Side-chain lessons from a minibinder designed against RimP

The target was RimP, a ribosome assembly cofactor, from an uncultured Alistipes species. The binding site combined a helix bearing exposed hydrophobic side chains, neighbouring strands with several acidic residues, a glycine-rich loop and the tail of the modelled chain.

Target sequence: MIDTEQITKIVEERMEGTDLFLVSVHRSPADELEIVVDSDTTVGLDACVELSRAVNEALEAEGEDVELTVCSAGVGRPLSLPRQYRKMVGRRVDVVTSDGGKLTAELADYSEPDGTLVLRYEEKVLPEGKKRKVLVVRERTVALQELASVCEHLDFK

Starting binder, a helical design of 67 residues: DFRLFEEFRKEAKKYKGEELRRFYKKFVRELMKMLEEVEDDEEKRRNLKQNYERAERFYAFLLKKQQ

Predicted complex (target, then binder):
Amino acid sequence: MIDTEQITKIVEERMEGTDLFLVSVHRSPADELEIVVDSDTTVGLDACVELSRAVNEALEAEGEDVELTVCSAGVGRPLSLPRQYRKMVGRRVDVVTSDGGKLTAELADYSEPDGTLVLRYEEKVLPEGKKRKVLVVRERTVALQELASVCEHLDFK
Amino acid sequence: DFRLFEEFRKEAKKYKGEELRRFYKKFVRELMKMLEEVEDDEEKRRNLKQNYERAERFYAFLLKKQQ
């Protein structure tokens, strides 16, 4: 039986020399194997096919009957790795705090040693004695521990 | 030509949670099979990749909407 460490080795060997990196390897009780990858740029369908072929060859060699899915971390998955946070600096993110608060902001900075993000966003504020709100740029430094999730922000038109 | 994406879009709306994830995984596996079967037609290969990209974005949209 091939374990997830062996699958990881196969996948990482095939990603050598590319900007792809492994996010997760998960084997379900229902004999489904999911491999999630990400990239500094984009994960294309070609990359998924090549990785799937390599892993399927290893599964066949071991006589395993497992349903394999190779997919992109892509859009919509919470960020989980330092490399993913670094990739998102300068881009917009959707943040959910541990207490359930929601915020869309630019990820202005990420500190791996400190485990913190700097979030930049606009807020409408009613100045004292005024009748019309104005936009104010805010920056907030938050610890990753305070956050439930951080995802790439998507504009759908 | 975005026929594959439109078919995915129409059907995917019917699913939530784990069923949506399973449907998306099945769709991606089918696209990968099609890509392997089309070796010498760069236009068809490009079309498959474009449909994949749109489907992935729409899938992310559905996941966010269902939170």
């Amino acid at each position: 039986m091939i374990d997830t460490e062996q699958i990881t080795k196969i996948v990482e060997e095939r990603m050598e020399g590319t900007d792809l990196f492994l996010v997760s390897v998960h084997r379900s009780p229902a004999d489904e194997l999911e491999i999630v990858v990400d990239s500094d740029t984009t994960v294309g369908l070609d990359a998924c096919v090549e990785l799937s072929r390599a892993v399927n060859e290893a599964l066949e060699a071991e006589g395993e009957d497992v349903e394999l899915t190779v997919c992109s971390a892509g859009v919509g998955r919470p960020l989980s790795l330092p490399r993913q946070y670094r990739k998102m600096v300068g881009r917009r993110v959707d943040v959910v705090t541990s207490d359930g608060g929601k915020l869309t902001a630019e990820l202005a900075d990420y500190s791996e040693p400190d485990g913190t993000l700097v979030l930049r966003y606009e807020e409408k504020v009613l100045p004292e004695g005024k009748k019309r709100k104005v936009l104010v740029v805010r920056e907030r430094t938050v610890a990753l521990q305070e956050l439930a999730s951080v995802c790439e922000h998507l504009d759908f038109k | 030509d975005f026929r594959l994406f439109e078919e995915f879009r129409k059907e995917a709306k019917k699913y939530k949670g784990e069923e949506l994830r399973r449907f998306y995984k099945k769709f991606v596996r089918e696209l990968m099979k099609m890509l392997e079967e089309v070796e010498d037609d760069e236009e068809k290969r490009r079309n498959l990749k474009q449909n994949y990209e749109r489907a992935e974005r729409f899938y992310a949209f559905l996941l966010k909407k269902q939170q």

At the start, the binder's second helix laid M32 and L35 against target L45 and offered R22, K25 and R29 to target glutamates. Its third helix stretched from target L45, past V75, to F156 in the tail. All structures and outcomes here came from computation, not from measured binding. Each mutant was built on, and compared with, the best design so far, called the template.

1. K49Q+F61Y changed a lysine that formed a salt bridge with target D46 and a phenylalanine that rested against target F156. Predicted binding was improved, and this mutant became the template. Q49 lay against target G44 and hydrogen-bonded to the backbone of L45, while Y61 kept the F156 contact. Elsewhere, binder L31 reached target L45, and binder R57 lost a hydrogen bond to the target D155 backbone. Glutamine may have seated the binder more closely, but neither replacement was tested alone.

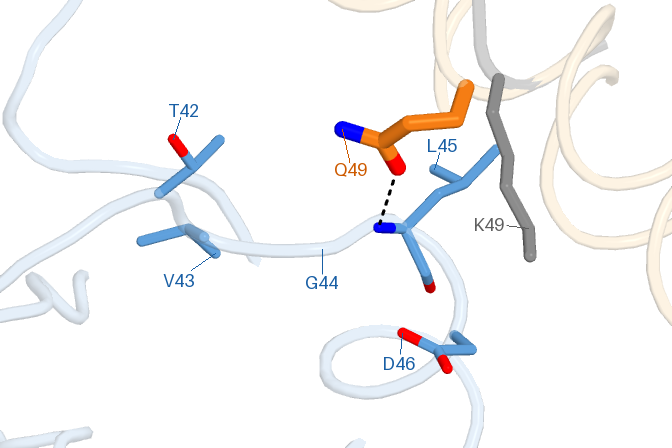
K49Q, with the old side chain in gray, the new one in orange and target residues T42 through D46 in blue. Each close-up shows one of several predicted models, with close polar atoms joined by dashes; a bond that most other predictions lack is treated as absent in the text.

2. K64R replaced a third-helix lysine paired with target D94. Predicted binding was unchanged, so K64 stayed. Arginine preserved the salt bridge, hydrogen-bonded to the backbone of target V75 and E152, and touched C151 and L154. These extra contacts brought no evident benefit.

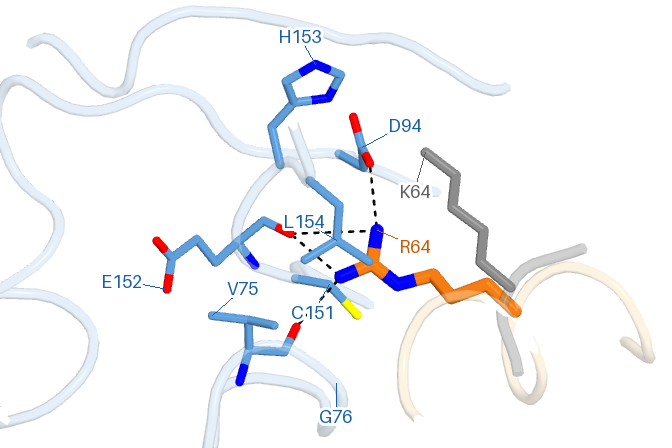
K64R among target V75, D94, C151, E152 and L154.

3. R54Q removed a charge from a third-helix position with no consistent target contact. The mutant came out level in the prediction and was set aside. Glutamine did not engage the target either, which probably explains the indifference.

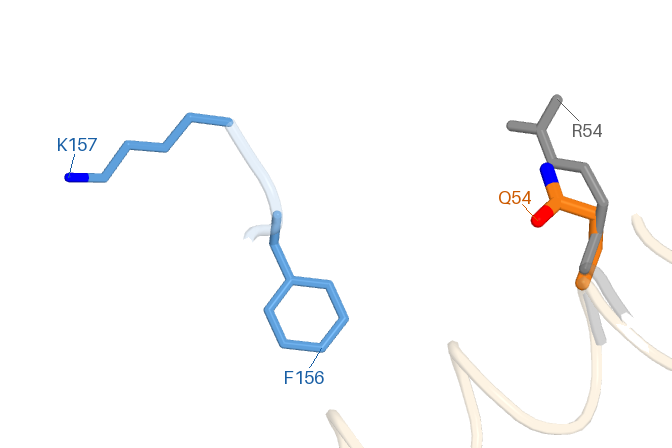
R54Q, shown with target F156 and K157.

4. R22S shortened a second-helix residue that made a salt bridge with target E32. Predicted affinity held steady, and the template kept R22. Serine had no lasting contact with the target, suggesting that this charge pair contributed little, as is common for salt bridges exposed to water.

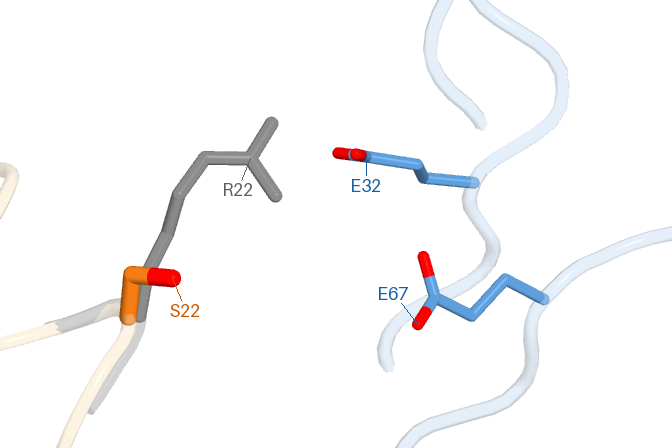
R22S, shown with target E32 and E67.

5. R54M put a hydrophobic side chain in place of the arginine that still lacked a target partner. There was neither a predicted gain nor a loss, and R54 remained. Methionine only grazed target F156, presumably burying too little surface to matter.

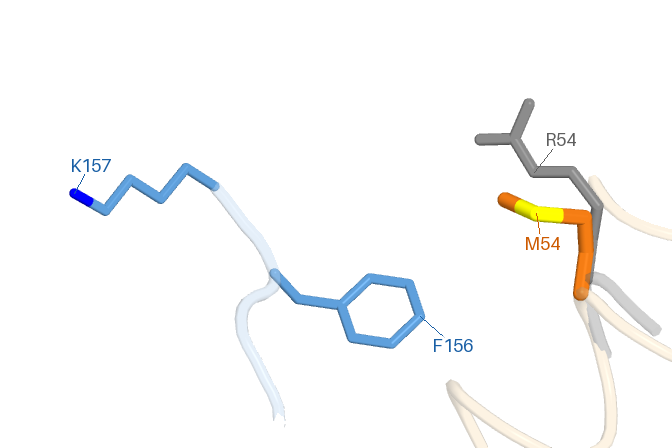
R54M, shown with target F156 and K157.

6. Y59T exchanged a third-helix tyrosine, which had no regular contact with the target, for a small branched residue. Predicted affinity increased, and T59 was carried forward. Threonine settled against target V75. Binder R54 now met target F156 and binder R57 paired with target E152, although binder R21 came near the like charge of target R77. Such scattered changes suggest that removing the bulky ring let the binder sit differently against the loop and tail.

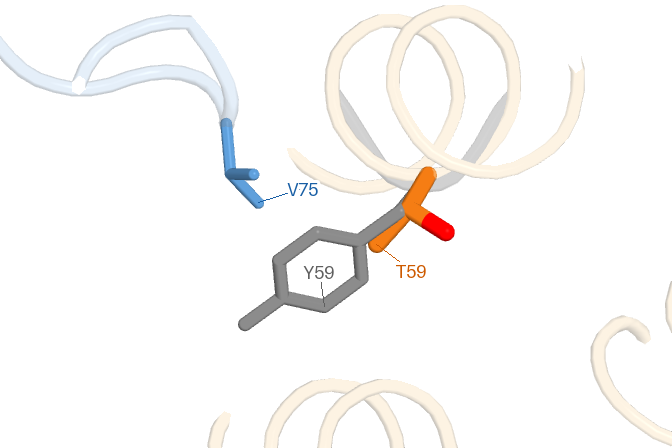
Y59T, shown with target V75.

7. K25R+R54E altered a second-helix lysine that paired with target E34 and touched T69, along with the arginine now resting on target F156. The mutant was predicted to bind more weakly and was dropped. R25 kept the lysine's contacts, but E54 only brushed F156, and the bridge from binder R57 to target E152 disappeared. A negative charge may be unwelcome near the tail's acidic groups, though the effects of the two replacements were not separated.

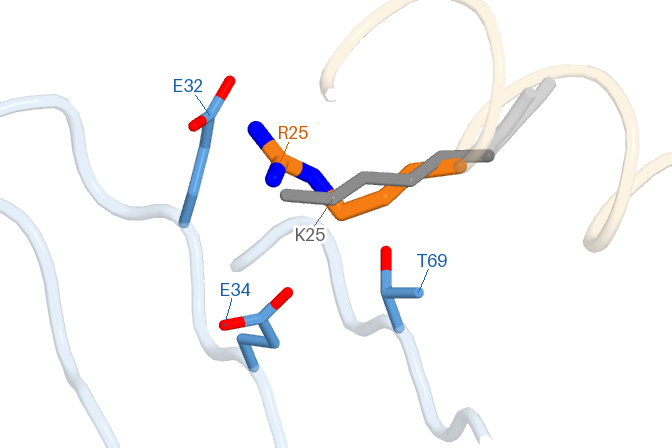
K25R, shown with target E32, E34 and T69.

8. K25Q+E36Y replaced two salt-bridging residues on the second helix: K25, in contact with target E34 and T69, and E36, in contact with target V49 and R53. The prediction was about the same, so the template stood. Q25 still touched T69 and Y36 leaned on R53, but both salt bridges were gone, as was the one from binder R57 to target E152. These charge pairs seemed dispensable, unless opposing effects cancelled.

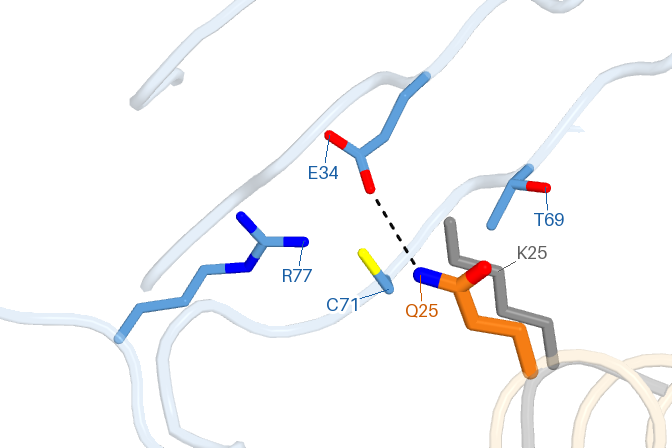
K25Q, shown with target E34, T69, C71 and R77.

9. K25M changed only the lysine that met target E34 and T69. Predicted binding was again unchanged, and K25 was retained. Methionine lay against target T69 and C71, while binder E36 lost its packing against target R53. Nonpolar contact may have made up for the missing salt bridge, or the bridge may have been worth little.

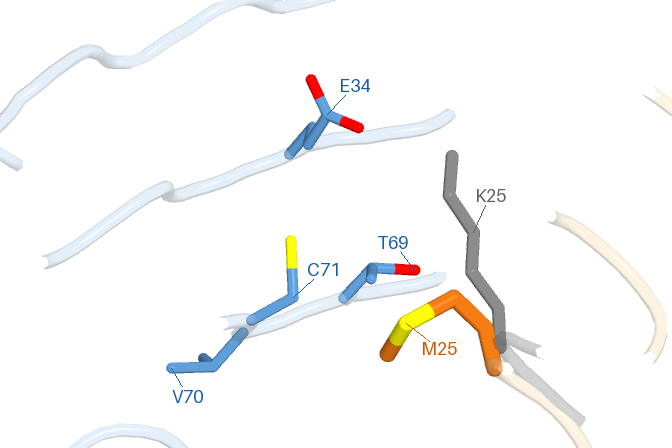
K25M, shown with target E34, T69, V70 and C71.

10. E56D trimmed one carbon from a third-helix glutamate that hydrogen-bonded to target S72 and lay along G74 and V75. The result was a predicted loss, and E56 stayed. Aspartate kept the hydrogen bond but lost the packing against the loop. Binder R45 gained a salt bridge to target D46, while binder R57 lost its own to target E152. Since the charge was conserved, glutamate's extra reach was probably what mattered.

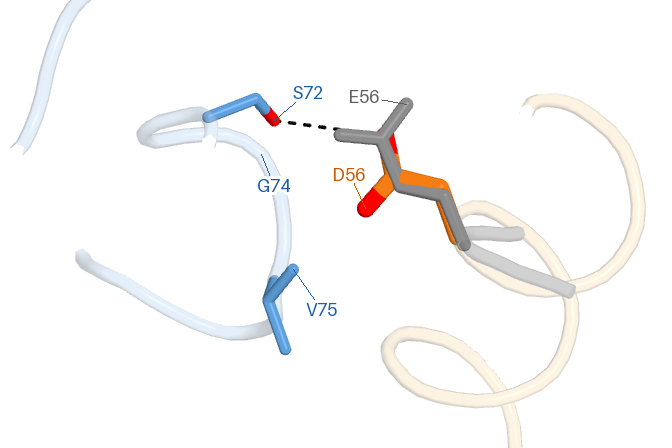
E56D, shown with target S72, G74 and V75.

11. L63Y enlarged a leucine, late in the third helix, that just skimmed target V75. This mutant came out behind in the prediction and was discarded. Tyrosine found no stable partner on the target, but so small a contact change does not clearly explain the result.

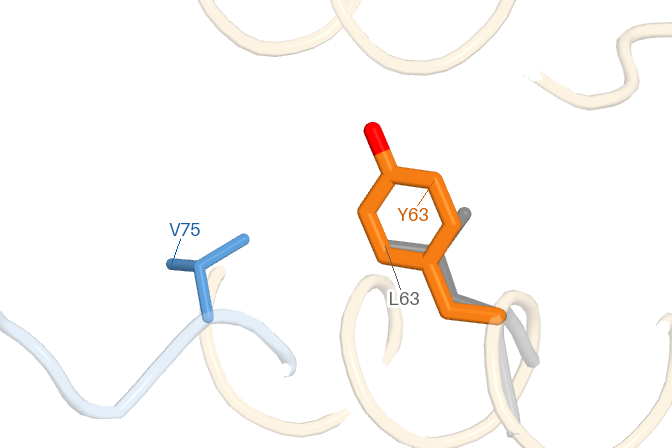
L63Y, shown with target V75.

12. E53T+A60M changed two third-helix residues, a glutamate touching target T42 and an alanine touching target V75. Predicted binding was sharply reduced, and neither replacement was kept. T53 lost contact with the target, whereas M60 reached G74, V75 and L154. Meanwhile, binder R54 came away from target F156 and binder E56 from target G74. Methionine may have wedged the helix off the loop, but losing the T42 contact could also have been responsible.

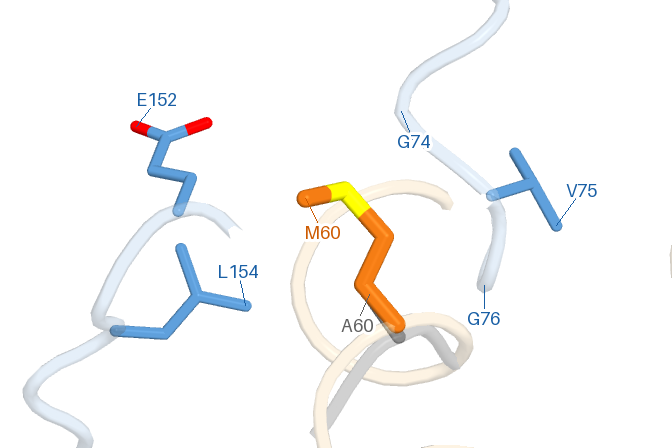
A60M, shown with target G74, V75, G76 and L154.

13. Y52F removed the hydroxyl from a third-helix ring that sat against target L45. The mutant was predicted to bind more tightly and became the template. Phenylalanine kept the L45 contact, and the only other difference was that binder K25 approached the like charge of target R77. The contacts offer no clear explanation, though a plain ring may be cheaper to bury beside leucine than one whose hydroxyl must shed water.

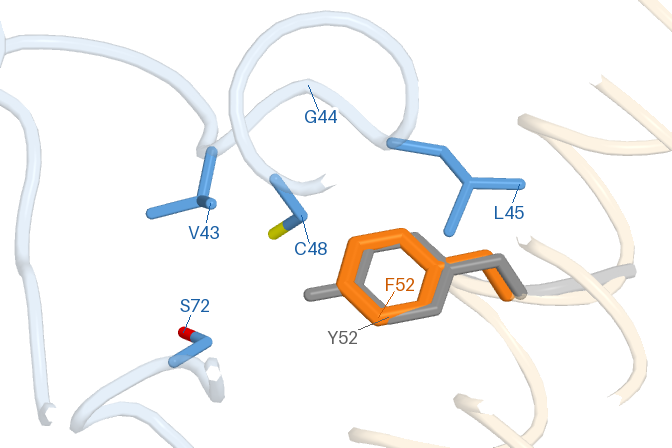
Y52F, shown with target G44, L45, C48 and S72.

14. K64R was tried on this newer template, where the lysine both touched target D94 and formed a salt bridge with it. Predicted affinity did not shift appreciably, so lysine remained. Arginine held the bridge, contacted target C151 and hydrogen-bonded to the E152 backbone. Either positive side chain apparently served equally well.

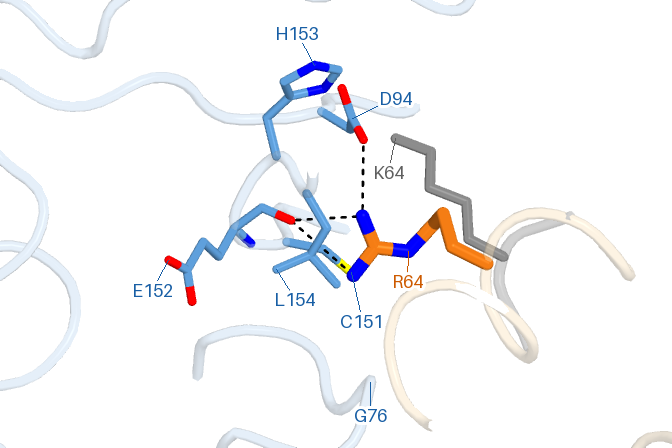
K64R, shown with target D94, C151 and E152.

15. R9Y replaced a first-helix arginine in glancing contact with target F156. The prediction put it on a par with the template, and it was not adopted. Tyrosine made no persistent target contact, so the position was probably too peripheral to count.

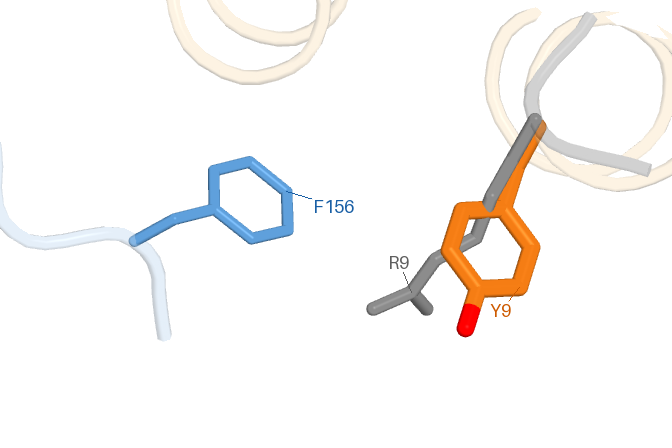
R9Y, shown with target F156.

16. A60S added a hydroxyl to the alanine facing target V75. Predicted binding was unchanged, and A60 stayed. Serine maintained that contact and hydrogen-bonded to the backbone of target G74 and G76. Those bonds may only have repaid the cost of taking the hydroxyl out of water.

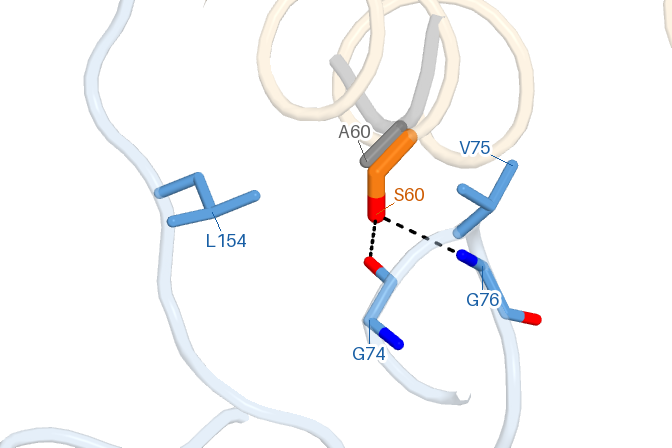
A60S, shown with target G74, V75 and G76.

The best design was therefore mutant 13, which carried K49Q+Y52F+Y59T+F61Y, all on the third helix. It came out far ahead of the starting binder in the prediction, and its interface was modelled with confidence.

Final binder: DFRLFEEFRKEAKKYKGEELRRFYKKFVRELMKMLEEVEDDEEKRRNLQQNFERAERFTAYLLKKQQ

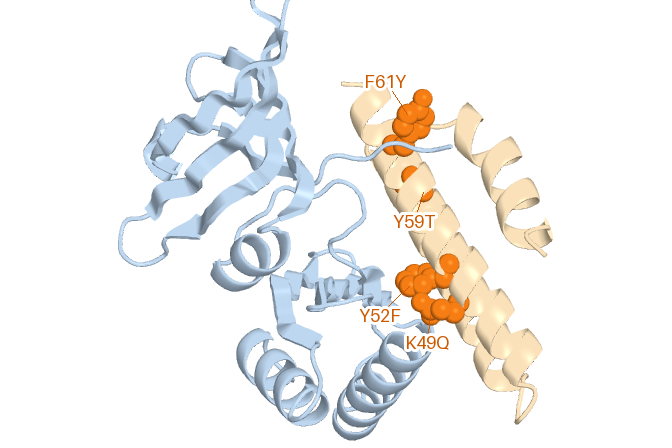
The final complex, with the target in pale blue, the binder in pale orange and the side chains of K49Q+Y52F+Y59T+F61Y as orange spheres.

Overall, the predictions favored a binder that covered three hydrophobic spots on RimP. Target L45 was surrounded by binder L31, M32, L35 and F52, with phenylalanine preferred to tyrosine at 52 and Q49 hydrogen-bonding to the nearby target backbone. Target F156 was met by the rings of binder F5, F58 and Y61 and the long side chains of R54 and R57. Q49 and Y61 were supported only as a pair. At the target V75 loop, the favored binder residues were a full-length glutamate at 56, threonine over tyrosine at 59, and a small alanine or serine at 60.

Binder R22, K25, R29, E36 and K64 supplied complementary charges, but the salt bridges at 22, 25 and 36 could be given up without a predicted penalty, and extra hydrogen bonds at 60 and 64 added nothing evident. The predictions argued against shortening E56 or putting tyrosine at 63. They also disfavored K25R+R54E and, most strongly, E53T+A60M, which makes an acid at 54 and bulk at 60 plausible, though unproven, things to avoid.